The target is a bacterial protein containing a DUF1330 domain, and the sequence here may cover only that domain. The site is mostly helical, with a loop and a neighbouring patch of strand, and it mixes charged side chains with exposed leucines.

Target sequence: MLTKRLTLIAALYLHAGREAEFAKFETAAAEIMGRYGGTIERRIGVAPGSGENLPYEVHILSFPDERSFQGYRTDPDLEALGDLRALAIRETVLWLGTELPAYGS

The binder is an antibody Fv, starting from: VH: EVQLVESGGGLVQPDGSLRLSCAVSGYSKKDLSEWNWIRQAPGKGLEWVASVIGPKVKFYNPSVKGRITISRDDSKNTFYLQMNSLRAEDTAVYYCARKDLDSDINAIDVWGQGTLVTVSS VL: DIQLTQSPSSLSASVGDRVTITCRASQSTYVLYELSVNWYQQKPGKAPKLLIYAADNLQSGVPSRFSGSGSGTDFTLTISSLQPEDFATYYCQQEDGILLTFGQGTKVEIK

Here is the predicted structure of the unmutated complex.
């Protein structure tokens, strides 16, 4: 049967005023992610005022497997983005998960 | 104090190539900066061309992608704009410009004096 | 893509006049965040110079007669009392994602 992809949920909290630098980091990182079969399946902007201590964006990501994700995490080009990432992103909270069928299926 | 000086402009034939240089002085490696090329056609407004952050993070205006390449040489405190397949609409004054990413200003705060590129028709 | 439209495209004014230039951004796409603008002054034959950053912050060395305001999609640069050295073209600028976008410019001429 088909191998189930690894699913990740990332909550991304930015430093104030760094939305452009975040977009630049994410654009470069998404290209690198693609080398490992990774993709951002859903990119959710979080509405200001919908709660307390809100992330700027929530991403639902997938990779073929954990080995692919670890390859991405340690890619030298991704590591070279570290200063830009740190400038833009204050905190990342990351969860591993599995996509489930819709209710009523 | 950061200062930027452009060079390499001049007259070029259509479909020709030209490489612009931006010499940077007063720059500290501690400071994270975005290095930009911005152009202005005669009598027209400002148009962003390309940016580089660090050695490999590069972005381009879609209007020039595929013909123009930005690069940076840390050993010479210089960044470049390689322009190929030049057309009349590329005639402009080309400015190099710095955005200090470590600053609360977070805007383009230093500009070079510009170098004129003329593509003869 | 964000488009920035300045109004007016040009104006003539006398020394001492109050001058107002507007910048309107096209609507952003997913989240209602305030995108900010920067304002630049460019005199003929010279490079642009930063006047206002983050909508309303005056850059060091810029005279206090300049001010910026606005939020959302509508931004304003005001010169409270026009001086002879203020004849220039003014540009608003915004970053939307990786793209740097300038308004088309507003030329301020002496009457």
């Amino acid at each position: 049967m088909l191998t189930k992809r690894l699913t990740l949920i990332a909550a991304l909290y930015l430093h104030a005023g760094r939305e452009a630098e975040f977009a630049k980091f994410e654009t470069a990182a998404a290209e690198i992610m693609g080398r490992y079969g990774g993709t951002i399946e859903r990119r959710i902007g979080v509405a200001p005022g919908s709660g307390e201590n809100l992330p700027y964006e929530v991403h639902i990501l997938s990779f073929p497997d954990e080995r692919s994700f670890q390859g991405y995490r340690t890619d030298p080009d991704l590591e070279a983005l570290g200063d830009l990432r740190a400038l833009a992103i204050r905190e990342t909270v990351l969860w591993l998960g599995t996509e489930l069928p819709a209710y009523g299926s | 104090e950061v200062q930027l000086v452009e060079s390499g402009g001049g007259l070029v034939q259509p479909d020709g190539s030209l490489r612009l240089s931006c010499a940077v002085s007063g720059y500290s490696k501690k400071d994270l900066s975005e290095w930009n090329w911005i152009r202005q056609a005669p009598g027209k407004g400002l148009e962003w061309v390309a940016s580089v952050i660090g050695p490999k993070v590069k972005f381009y205006n879609p209007s020039v992608k595929g013909r123009i390449t930005i690069s940076r040489d840390d050993s010479k405190n210089t960044f470049y704009l390689q322009m190929n397949s030049l057309r009349a609409e590329d005639t402009a004054v080309y400015y190099c410009a710095r955005k200090d990413l470590d600053s609360d200003i977070n805007a383009i705060d230093v500009w070079g004096q510009g170098t004129l590129v003329t593509v003869s028709s | 893509d964000i488009q920035l439209t300045q109004s007016p495209s040009s104006l003539s004014a006398s020394v001492g006049d109050r001058v107002t230039i507007t910048c309107r951004a096209s609507q952003s796409t997913y989240v209602l965040y305030e995108l900010s603008v920067n304002w630049y002054q460019q005199k003929p034959g010279k490079a642009p110079k930063l006047l206002i950053y983050a909508a309303d912050n005056l850059q060091s060395g810029v005279p206090s007669r300049f001010s910026g305001s606005g939020s959302g999609t509508d931004f304003t640069l005001t010169i409270s009392s026009l001086q002879p050295e203020d004849f220039a073209t003014y540009y608003c600028q915004q970053e939307d994602g990786i793209l740097l976008t300038f308004g088309q410019g507003t030329k301020v001429e002496i009457k």

Binder residues are marked HC (heavy chain) or LC (light chain), and unmarked residues belong to the target. Numbering runs sequentially along each chain rather than following an antibody scheme. Every structure and binding outcome here is a computational prediction, not a measurement.

In the starting model, HC Glu34 and LC Glu95 form salt bridges with Lys24, while HC Phe59 and LC Ile98 pack against Lys24 and Thr27. CDR-H3 meets Gly17, Arg18, Glu21 and Leu87. CDR-H1 and CDR-H2 cover the helical stretch from Asp77 to Leu84, and LC Tyr33 rests on Tyr56. This design is the first running best.

## Variant 1: CDR-H2 and CDR-H3

There is reason to expect that HC F59G with HC L101N makes binding weaker. Glycine gives up the ring that HC Phe59 lays across Lys24 and Thr27, although HC Val57 picks up contacts with Lys24 and Leu84. HC Asn101 keeps the leucine's backbone hydrogen bond to Arg18 and its packing on Glu21 and Leu87. The missing ring is the more obvious suspect, but a polar amide beside Leu87 could also cost something.

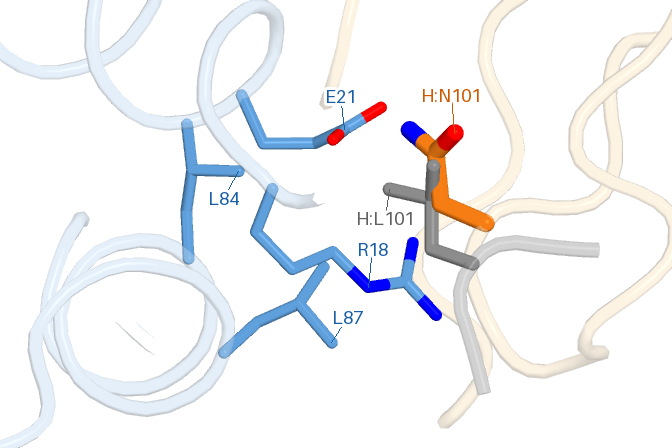
HC L101N near Arg18, Glu21, Leu84 and Leu87, with the old side chain in gray, the new one in orange and target residues in blue. Only one of the repeated predictions is pictured each time, with dashes for its possible hydrogen bonds; only those that persist from model to model count as bonds in the text.

## Variant 2: CDR-H3 and CDR-L1

Following HC K99R, HC D102T and LC V31L, the predicted complex is less stable. HC Arg99 behaves like the lysine, pairing with Glu21 while sitting near the like charge of Lys24. HC position 102 remains peripheral, and LC position 31 makes no lasting contact. The clearest loss is indirect: HC Asn106 drops its hydrogen bonds to Arg18 and the Gly17 backbone, perhaps because CDR-H3 shifts.

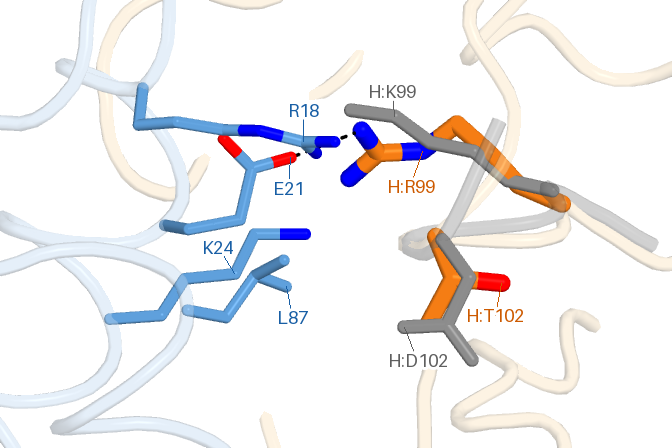
HC K99R and HC D102T with Arg18, Glu21, Lys24 and Leu87.

## Variant 3: CDR-L3

Bearing LC G97T, LC I98S and LC L100F, the binder is predicted to bind less strongly. LC Ile98 packs on Lys24 and Thr27, whereas serine only grazes Lys24. LC Thr97 and LC Phe100 add bulk without making firm contact. Serine is probably too small to cover this surface, though replacing the glycine may also strain the loop.

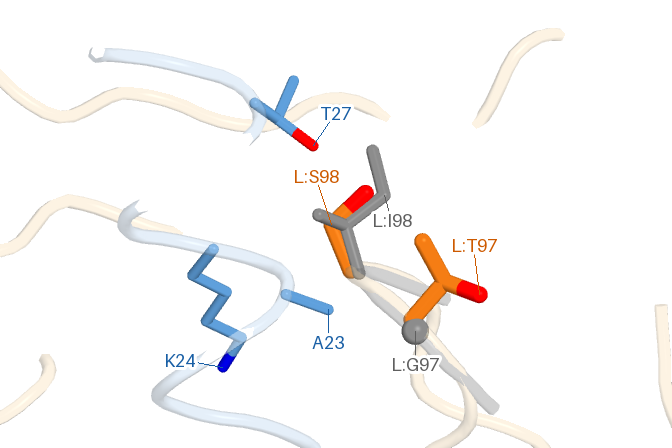
LC I98S and LC G97T beside Ala23, Lys24 and Thr27.

## Variant 4: CDR-H1 and CDR-H3

Computationally, the binder carrying HC L32K and HC L101F compares very unfavorably with the running best. The model cannot place it on the target with confidence, so there are no new contacts to interpret. In the running best, HC Leu32 packs on Asp83, and HC Leu101 on Glu21 and Leu87. Lysine might look like a natural partner for Asp83, but nothing here supports that, and the blame cannot be assigned to either substitution.

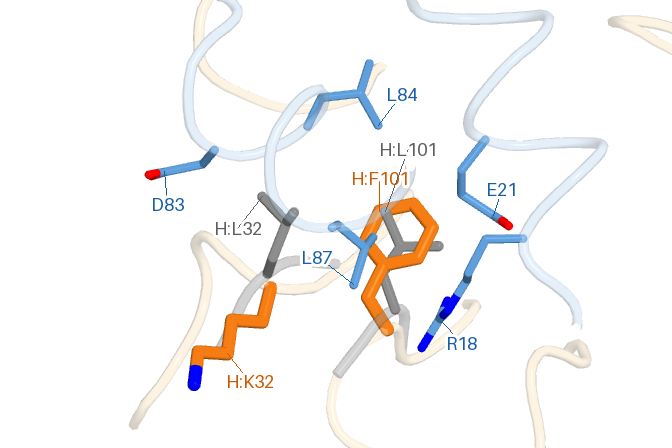
HC L101F and HC L32K laid onto the earlier design's pose, with Arg18, Glu21, Asp83, Leu84 and Leu87.

## Variant 5: CDR-L1 and CDR-L3

LC V31G plus LC E95K on this target: a predicted impairment. LC Glu95 packs on Ala20 and bridges to Lys24, at the price of lying near Glu21. Lysine forms no replacement bridge with Glu21 and merely brushes Gly17 and Ala20. HC Asn106 also loses its hydrogen bond to Arg18. Since LC position 31 stays out of contact, the charge reversal next to Lys24 is the likelier cause.

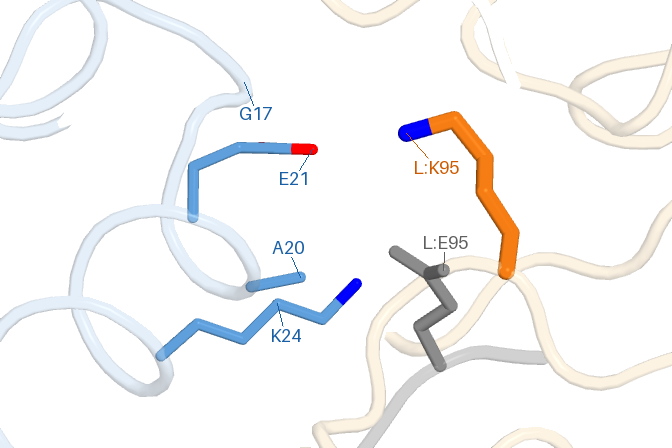
LC E95K among Gly17, Ala20, Glu21 and Lys24.

## Variant 6: CDR-H2, CDR-L1 and CDR-L3

For the binder carrying HC V57A, LC L32R and LC I98T, the predicted association is strongly favored over the running best. LC Leu32 only skims Pro48, but arginine reaches the strand patch, hydrogen bonding to Tyr56, forming a salt bridge with Glu57 and packing on both. Its length and charge suit that pair, despite nearby Arg43.

HC Ala57 loosens the valine's contact with Leu81, LC Thr98 packs on Ala23 and Lys24 instead of Lys24 and Thr27, and HC Asn106 loses its bond to Gly17. The arginine is the most plausible source of the gain, though it is not tested alone. All three substitutions carry forward as the running best.

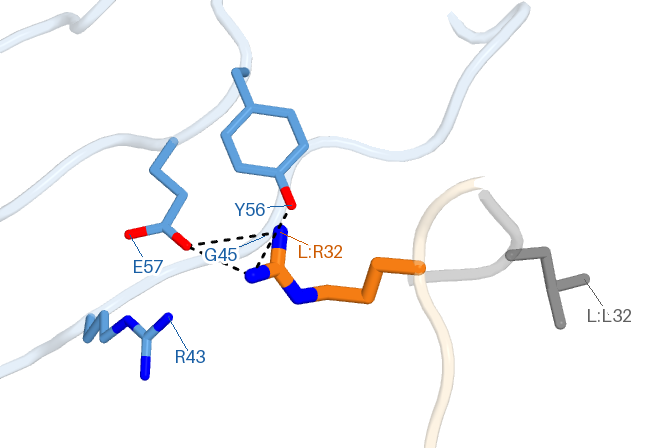
LC L32R with Arg43, Gly45, Tyr56 and Glu57.

## Variant 7: CDR-H2 and CDR-H3

There is reason to expect that HC K56I with HC N106R makes binding stronger. HC Ile56 gives up the lysine's salt bridge with Asp77 but still packs on that residue and adds Leu81. An exposed salt bridge can be worth less than covering a leucine.

HC Asn106 is only loosely in contact by now, and arginine restores the hydrogen bond to the Gly17 backbone while packing on Arg18. Arginines can stack despite their like charges. Elsewhere, HC Leu32 gains Leu84 and LC Tyr33 leaves Tyr56. Either substitution could be responsible, and both join the running best.

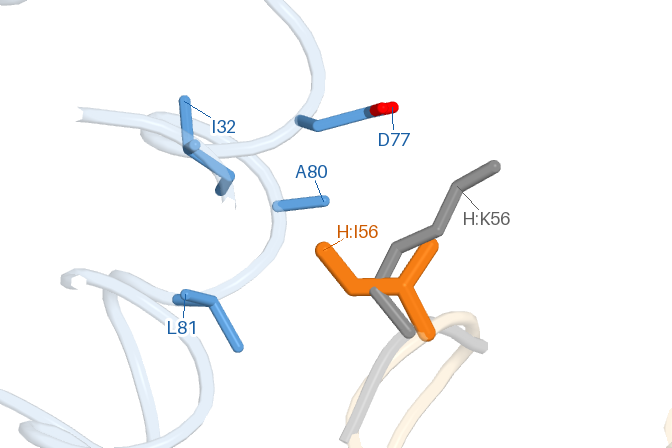
HC K56I beside Ile32, Asp77, Ala80 and Leu81 of the target.

## Variant 8: CDR-H3

Following HC K99R and HC D102S, the modelled complex is about equally stable, so the running best stays. HC Arg99 lacks the lysine's bridge to Glu21 and remains near Lys24, while HC Ser102, like the aspartate, is marginal. HC Leu101 loses its packing on Glu21, and LC Arg32 gains a hydrogen bond to the Val46 backbone. These changes may cancel, or the bridge may be worth little.

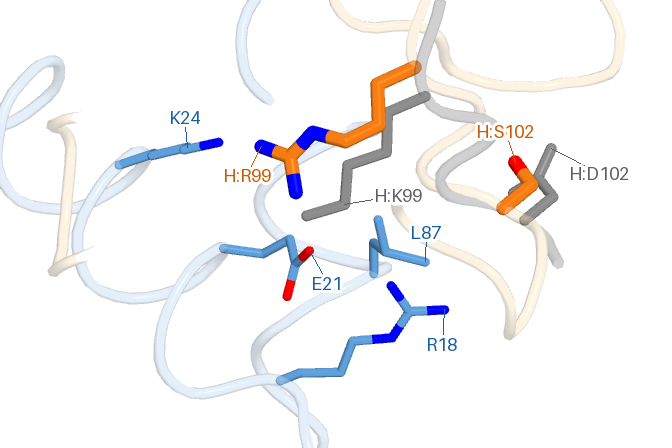
HC K99R and HC D102S near Arg18, Glu21, Lys24 and Leu87.

## Variant 9: CDR-H1 and CDR-L3

Bearing HC L32F and LC L100K, the binder is predicted to bind with roughly unchanged strength. HC Phe32 keeps the leucine's contacts with Asp83 and Leu84 and extends to Leu87. LC Lys100 replaces a noncontacting leucine and brings positive charge near Lys24. Extra packing may be offset by repulsion, or neither may matter much. Neither substitution is kept.

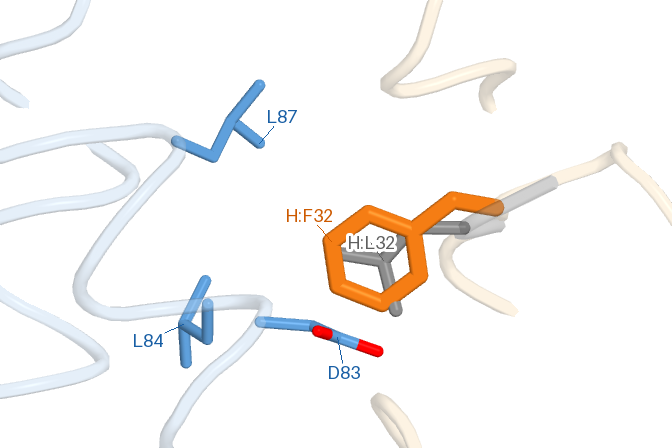
HC L32F against Asp83, Leu84 and Leu87.

## Variant 10: CDR-H2 and CDR-H3

Computationally, the binder carrying HC I53L and HC S103T compares unfavorably with the running best. HC Leu53 keeps the isoleucine's contact with Leu84 and adds Lys24, while HC position 103 still just grazes Arg18. Farther away, LC Arg32 loses its bridge to Glu57, HC Leu101 leaves Leu87, and HC Asp31 approaches the like-charged Asp83. A new bridge from HC Arg106 to Glu21 apparently does not compensate. Even conservative substitutions seem able to shift the whole fit.

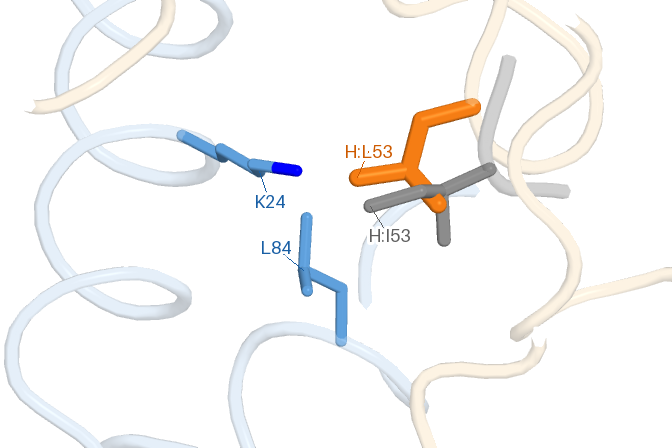
HC I53L with Lys24 and Leu84.

## Variant 11: CDR-H1 and CDR-H3

HC L32V plus HC S103D on this target: a predicted wash, leaving the running best as it is. HC Val32 holds on to Asp83 and trades Leu84 for Leu87. HC Asp103 stays at the fringe of Arg18 without forming a salt bridge. Taken with the phenylalanine in variant 9, this suggests that HC position 32 accepts hydrophobic side chains of quite different sizes.

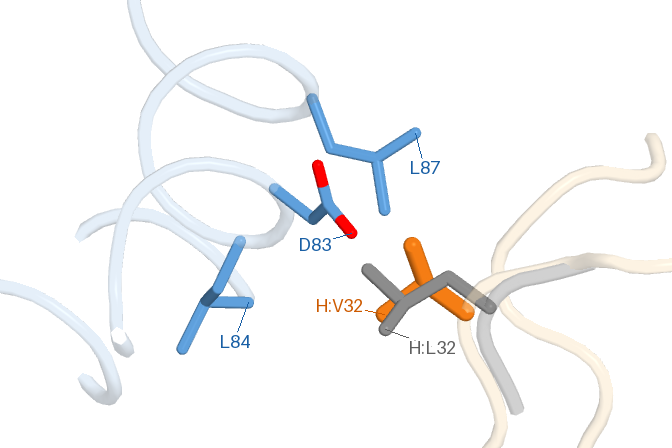
HC L32V beside Asp83, Leu84 and Leu87.

## Variant 12: CDR-H2 and CDR-L3

For the binder carrying HC P55T and LC D96Y, the predicted association is favored over the running best. HC Pro55 lightly touches Ala80, and threonine loses even that. LC position 96 has no stable contact as either aspartate or tyrosine. The only gain is packing of LC Arg32 on Glu57, so the contacts do not really explain the result, and an effect on loop shape is only a guess. Both substitutions enter the running best.

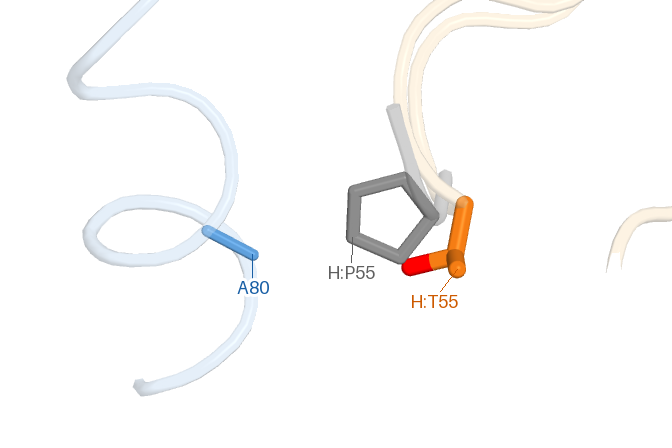
HC P55T near Ala80.

## Variant 13: CDR-H1 and CDR-H3

There is reason to expect that HC E34I with HC L101F makes binding weaker. HC Ile34 can pack on Lys24 but cannot replace the glutamate's salt bridge. HC Phe101 preserves the leucine's contacts with Arg18, Glu21 and Leu87, which points to the lost charge pair as the likelier problem. The phenylalanine fits into a pose here, hinting that HC Lys32 is the bigger liability in variant 4, although the backgrounds differ.

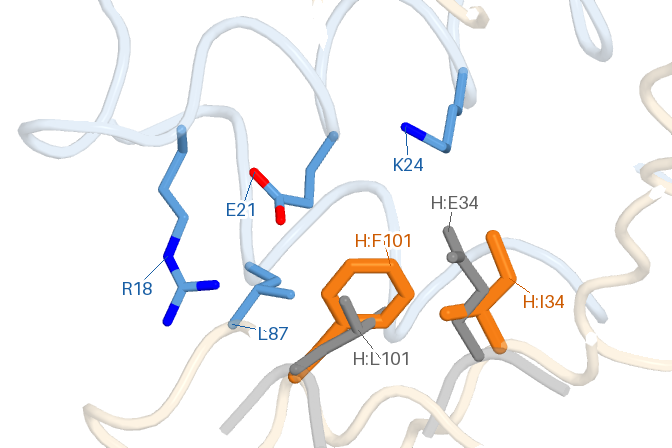
HC L101F and HC E34I with Arg18, Glu21, Lys24 and Leu87.

## Variant 14: CDR-L1 and CDR-L3

Following LC Y33N and LC G97L, the predicted complex is less stable. LC Tyr33 now packs on Glu19, and the shorter asparagine loses that contact, although LC Glu34 moves in against Glu19 and hydrogen bonds to Tyr56. LC Leu97 only brushes Ala23 and Arg43. As in variant 3, a side chain in place of this glycine adds no firm contact and may disturb the loop.

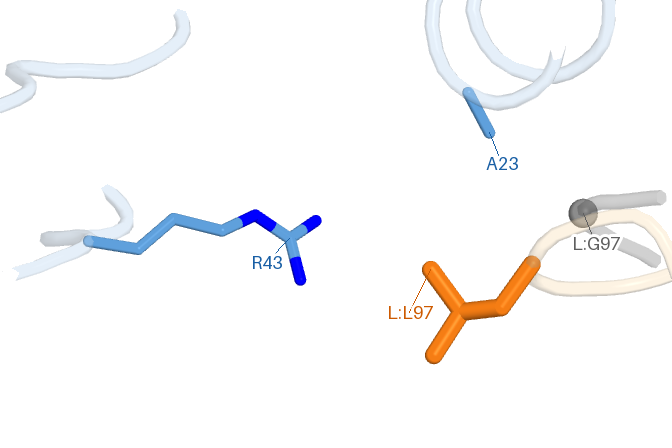
LC G97L near Ala23 and Arg43.

## Variant 15: CDR-H2 and CDR-H3

Bearing HC I56F, HC F59I and HC R106K, the binder is expected to bind less strongly. HC Phe56 keeps Asp77 and Leu81 and also reaches the target's Ala28, Ile32 and Arg35. HC Ile59 and HC Lys106 retain their predecessors' partners, so the contacts offer no clear explanation. The new ring may crowd the site, or the flat phenyl and guanidinium groups lost at HC positions 59 and 106 may fit better than their replacements.

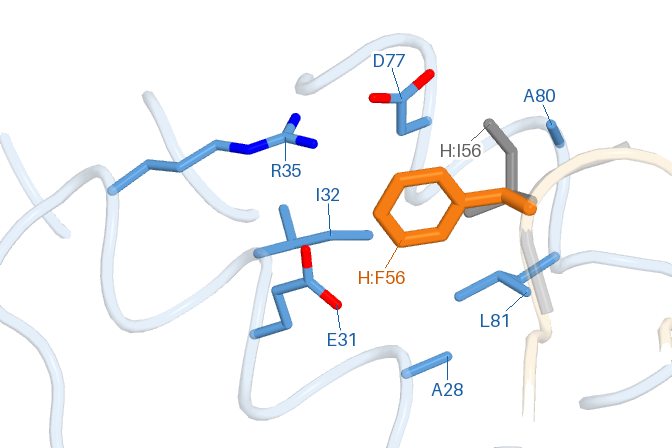
HC I56F among the target's Ala28, Ile32, Arg35, Asp77 and Leu81.

## Variant 16: CDR-H3, CDR-L1 and CDR-L3

Computationally, the binder carrying HC K99N, LC R32F and LC T98Q compares very unfavorably with the running best. LC Phe32 lies along Gly45 to Pro48, abandoning the arginine's hydrogen bond to Tyr56 and salt bridge with Glu57. LC Gln98 loosens the threonine's packing on Lys24. HC Asn99 makes no lasting contact, but HC Lys99 itself no longer bridges to Glu21 in the running best. Losing the arginine is probably the main cost.

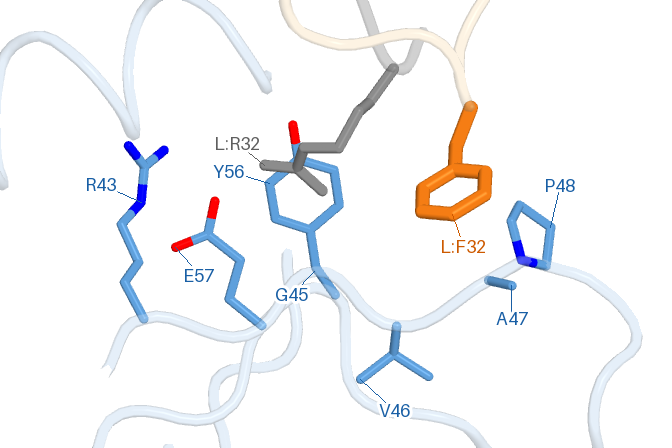
LC R32F with Arg43, Gly45 to Pro48, Tyr56 and Glu57.

## Variant 17: CDR-H2 and CDR-L1

HC A57G, LC R32L and LC Y33Q on this target: a predicted impairment. Back to leucine, LC position 32 packs only on Gly45 and cannot make the polar bonds to Tyr56 and Glu57. LC Gln33 keeps the tyrosine's contact with Glu19, and HC Gly57 trims an already light contact. This again suggests that a hydrophobic residue is a poor stand-in for LC Arg32.

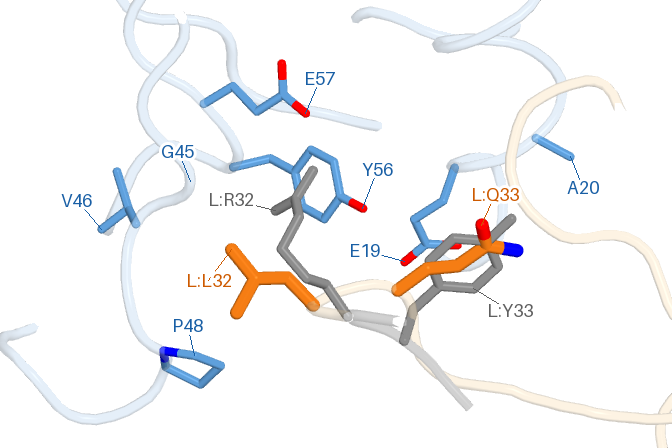
LC R32L and LC Y33Q with Glu19, Gly45, Tyr56 and Glu57.

## Variant 18: CDR-H1 and CDR-L3

For the binder carrying HC L32D and LC E95L, the predicted association is strongly disfavored relative to the running best. HC Asp32 loses the leucine's packing on Asp83 and Leu84, plausibly through charge repulsion, and HC Asp31 ends up near Asp83. LC Leu95 loses both the packing on Ala20 and the bridge to Lys24. Contacts vanish on both chains, so both substitutions may contribute.

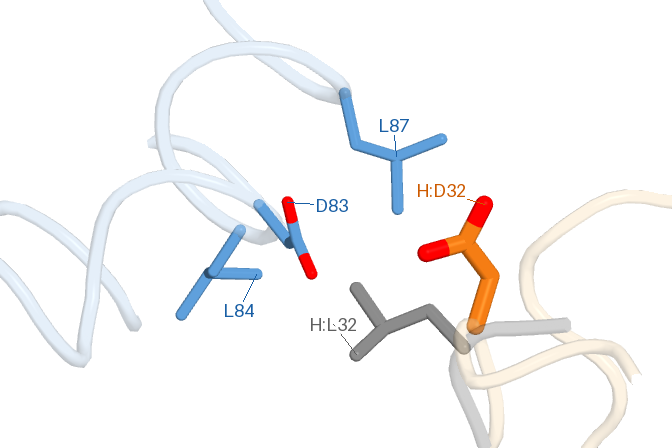
HC L32D near Asp83, Leu84 and Leu87.

## What the target wants

The overall best is variant 12, which is predicted to bind far better than the start and has a confidently modelled interface. It carries HC P55T, K56I, V57A and N106R, together with LC L32R, D96Y and I98T.

Final sequence: VH: EVQLVESGGGLVQPDGSLRLSCAVSGYSKKDLSEWNWIRQAPGKGLEWVASVIGTIAKFYNPSVKGRITISRDDSKNTFYLQMNSLRAEDTAVYYCARKDLDSDIRAIDVWGQGTLVTVSS VL: DIQLTQSPSSLSASVGDRVTITCRASQSTYVRYELSVNWYQQKPGKAPKLLIYAADNLQSGVPSRFSGSGSGTDFTLTISSLQPEDFATYYCQQEYGTLLTFGQGTKVEIK

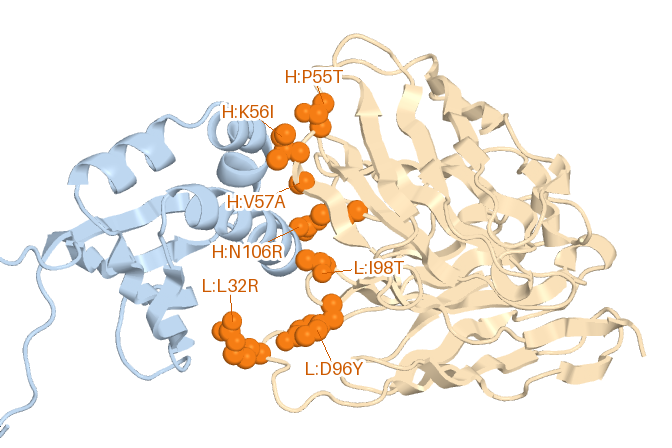
The final complex, with the target in pale blue, the binder in pale orange and side chains that differ from the start as orange spheres.

Every variant combines substitutions, so preferences at single positions are inferences. Around Lys24, the predictions favor acids at HC 34 and LC 95, with HC Phe59 and LC Thr98 packing alongside. At the strand patch they favor a long, positively charged hydrogen bond donor, LC Arg32, reaching Tyr56 and Glu57.

Along the helix from Asp77 to Leu87, they favor hydrophobic cover from HC Leu32, Ile53, Ile56 and Leu101, with room for valine or phenylalanine at HC 32. HC Leu101 and HC Arg106 also hold the Gly17 and Arg18 loop through hydrogen bonds involving backbone atoms.

The predictions argue against either charge at HC 32, removing the acids beside Lys24, hydrophobic replacements for LC Arg32, and shrinking HC Phe59 or enlarging LC Gly97. Touching more of the target is not enough in itself, and complementary chemistry at these positions appears to count for more.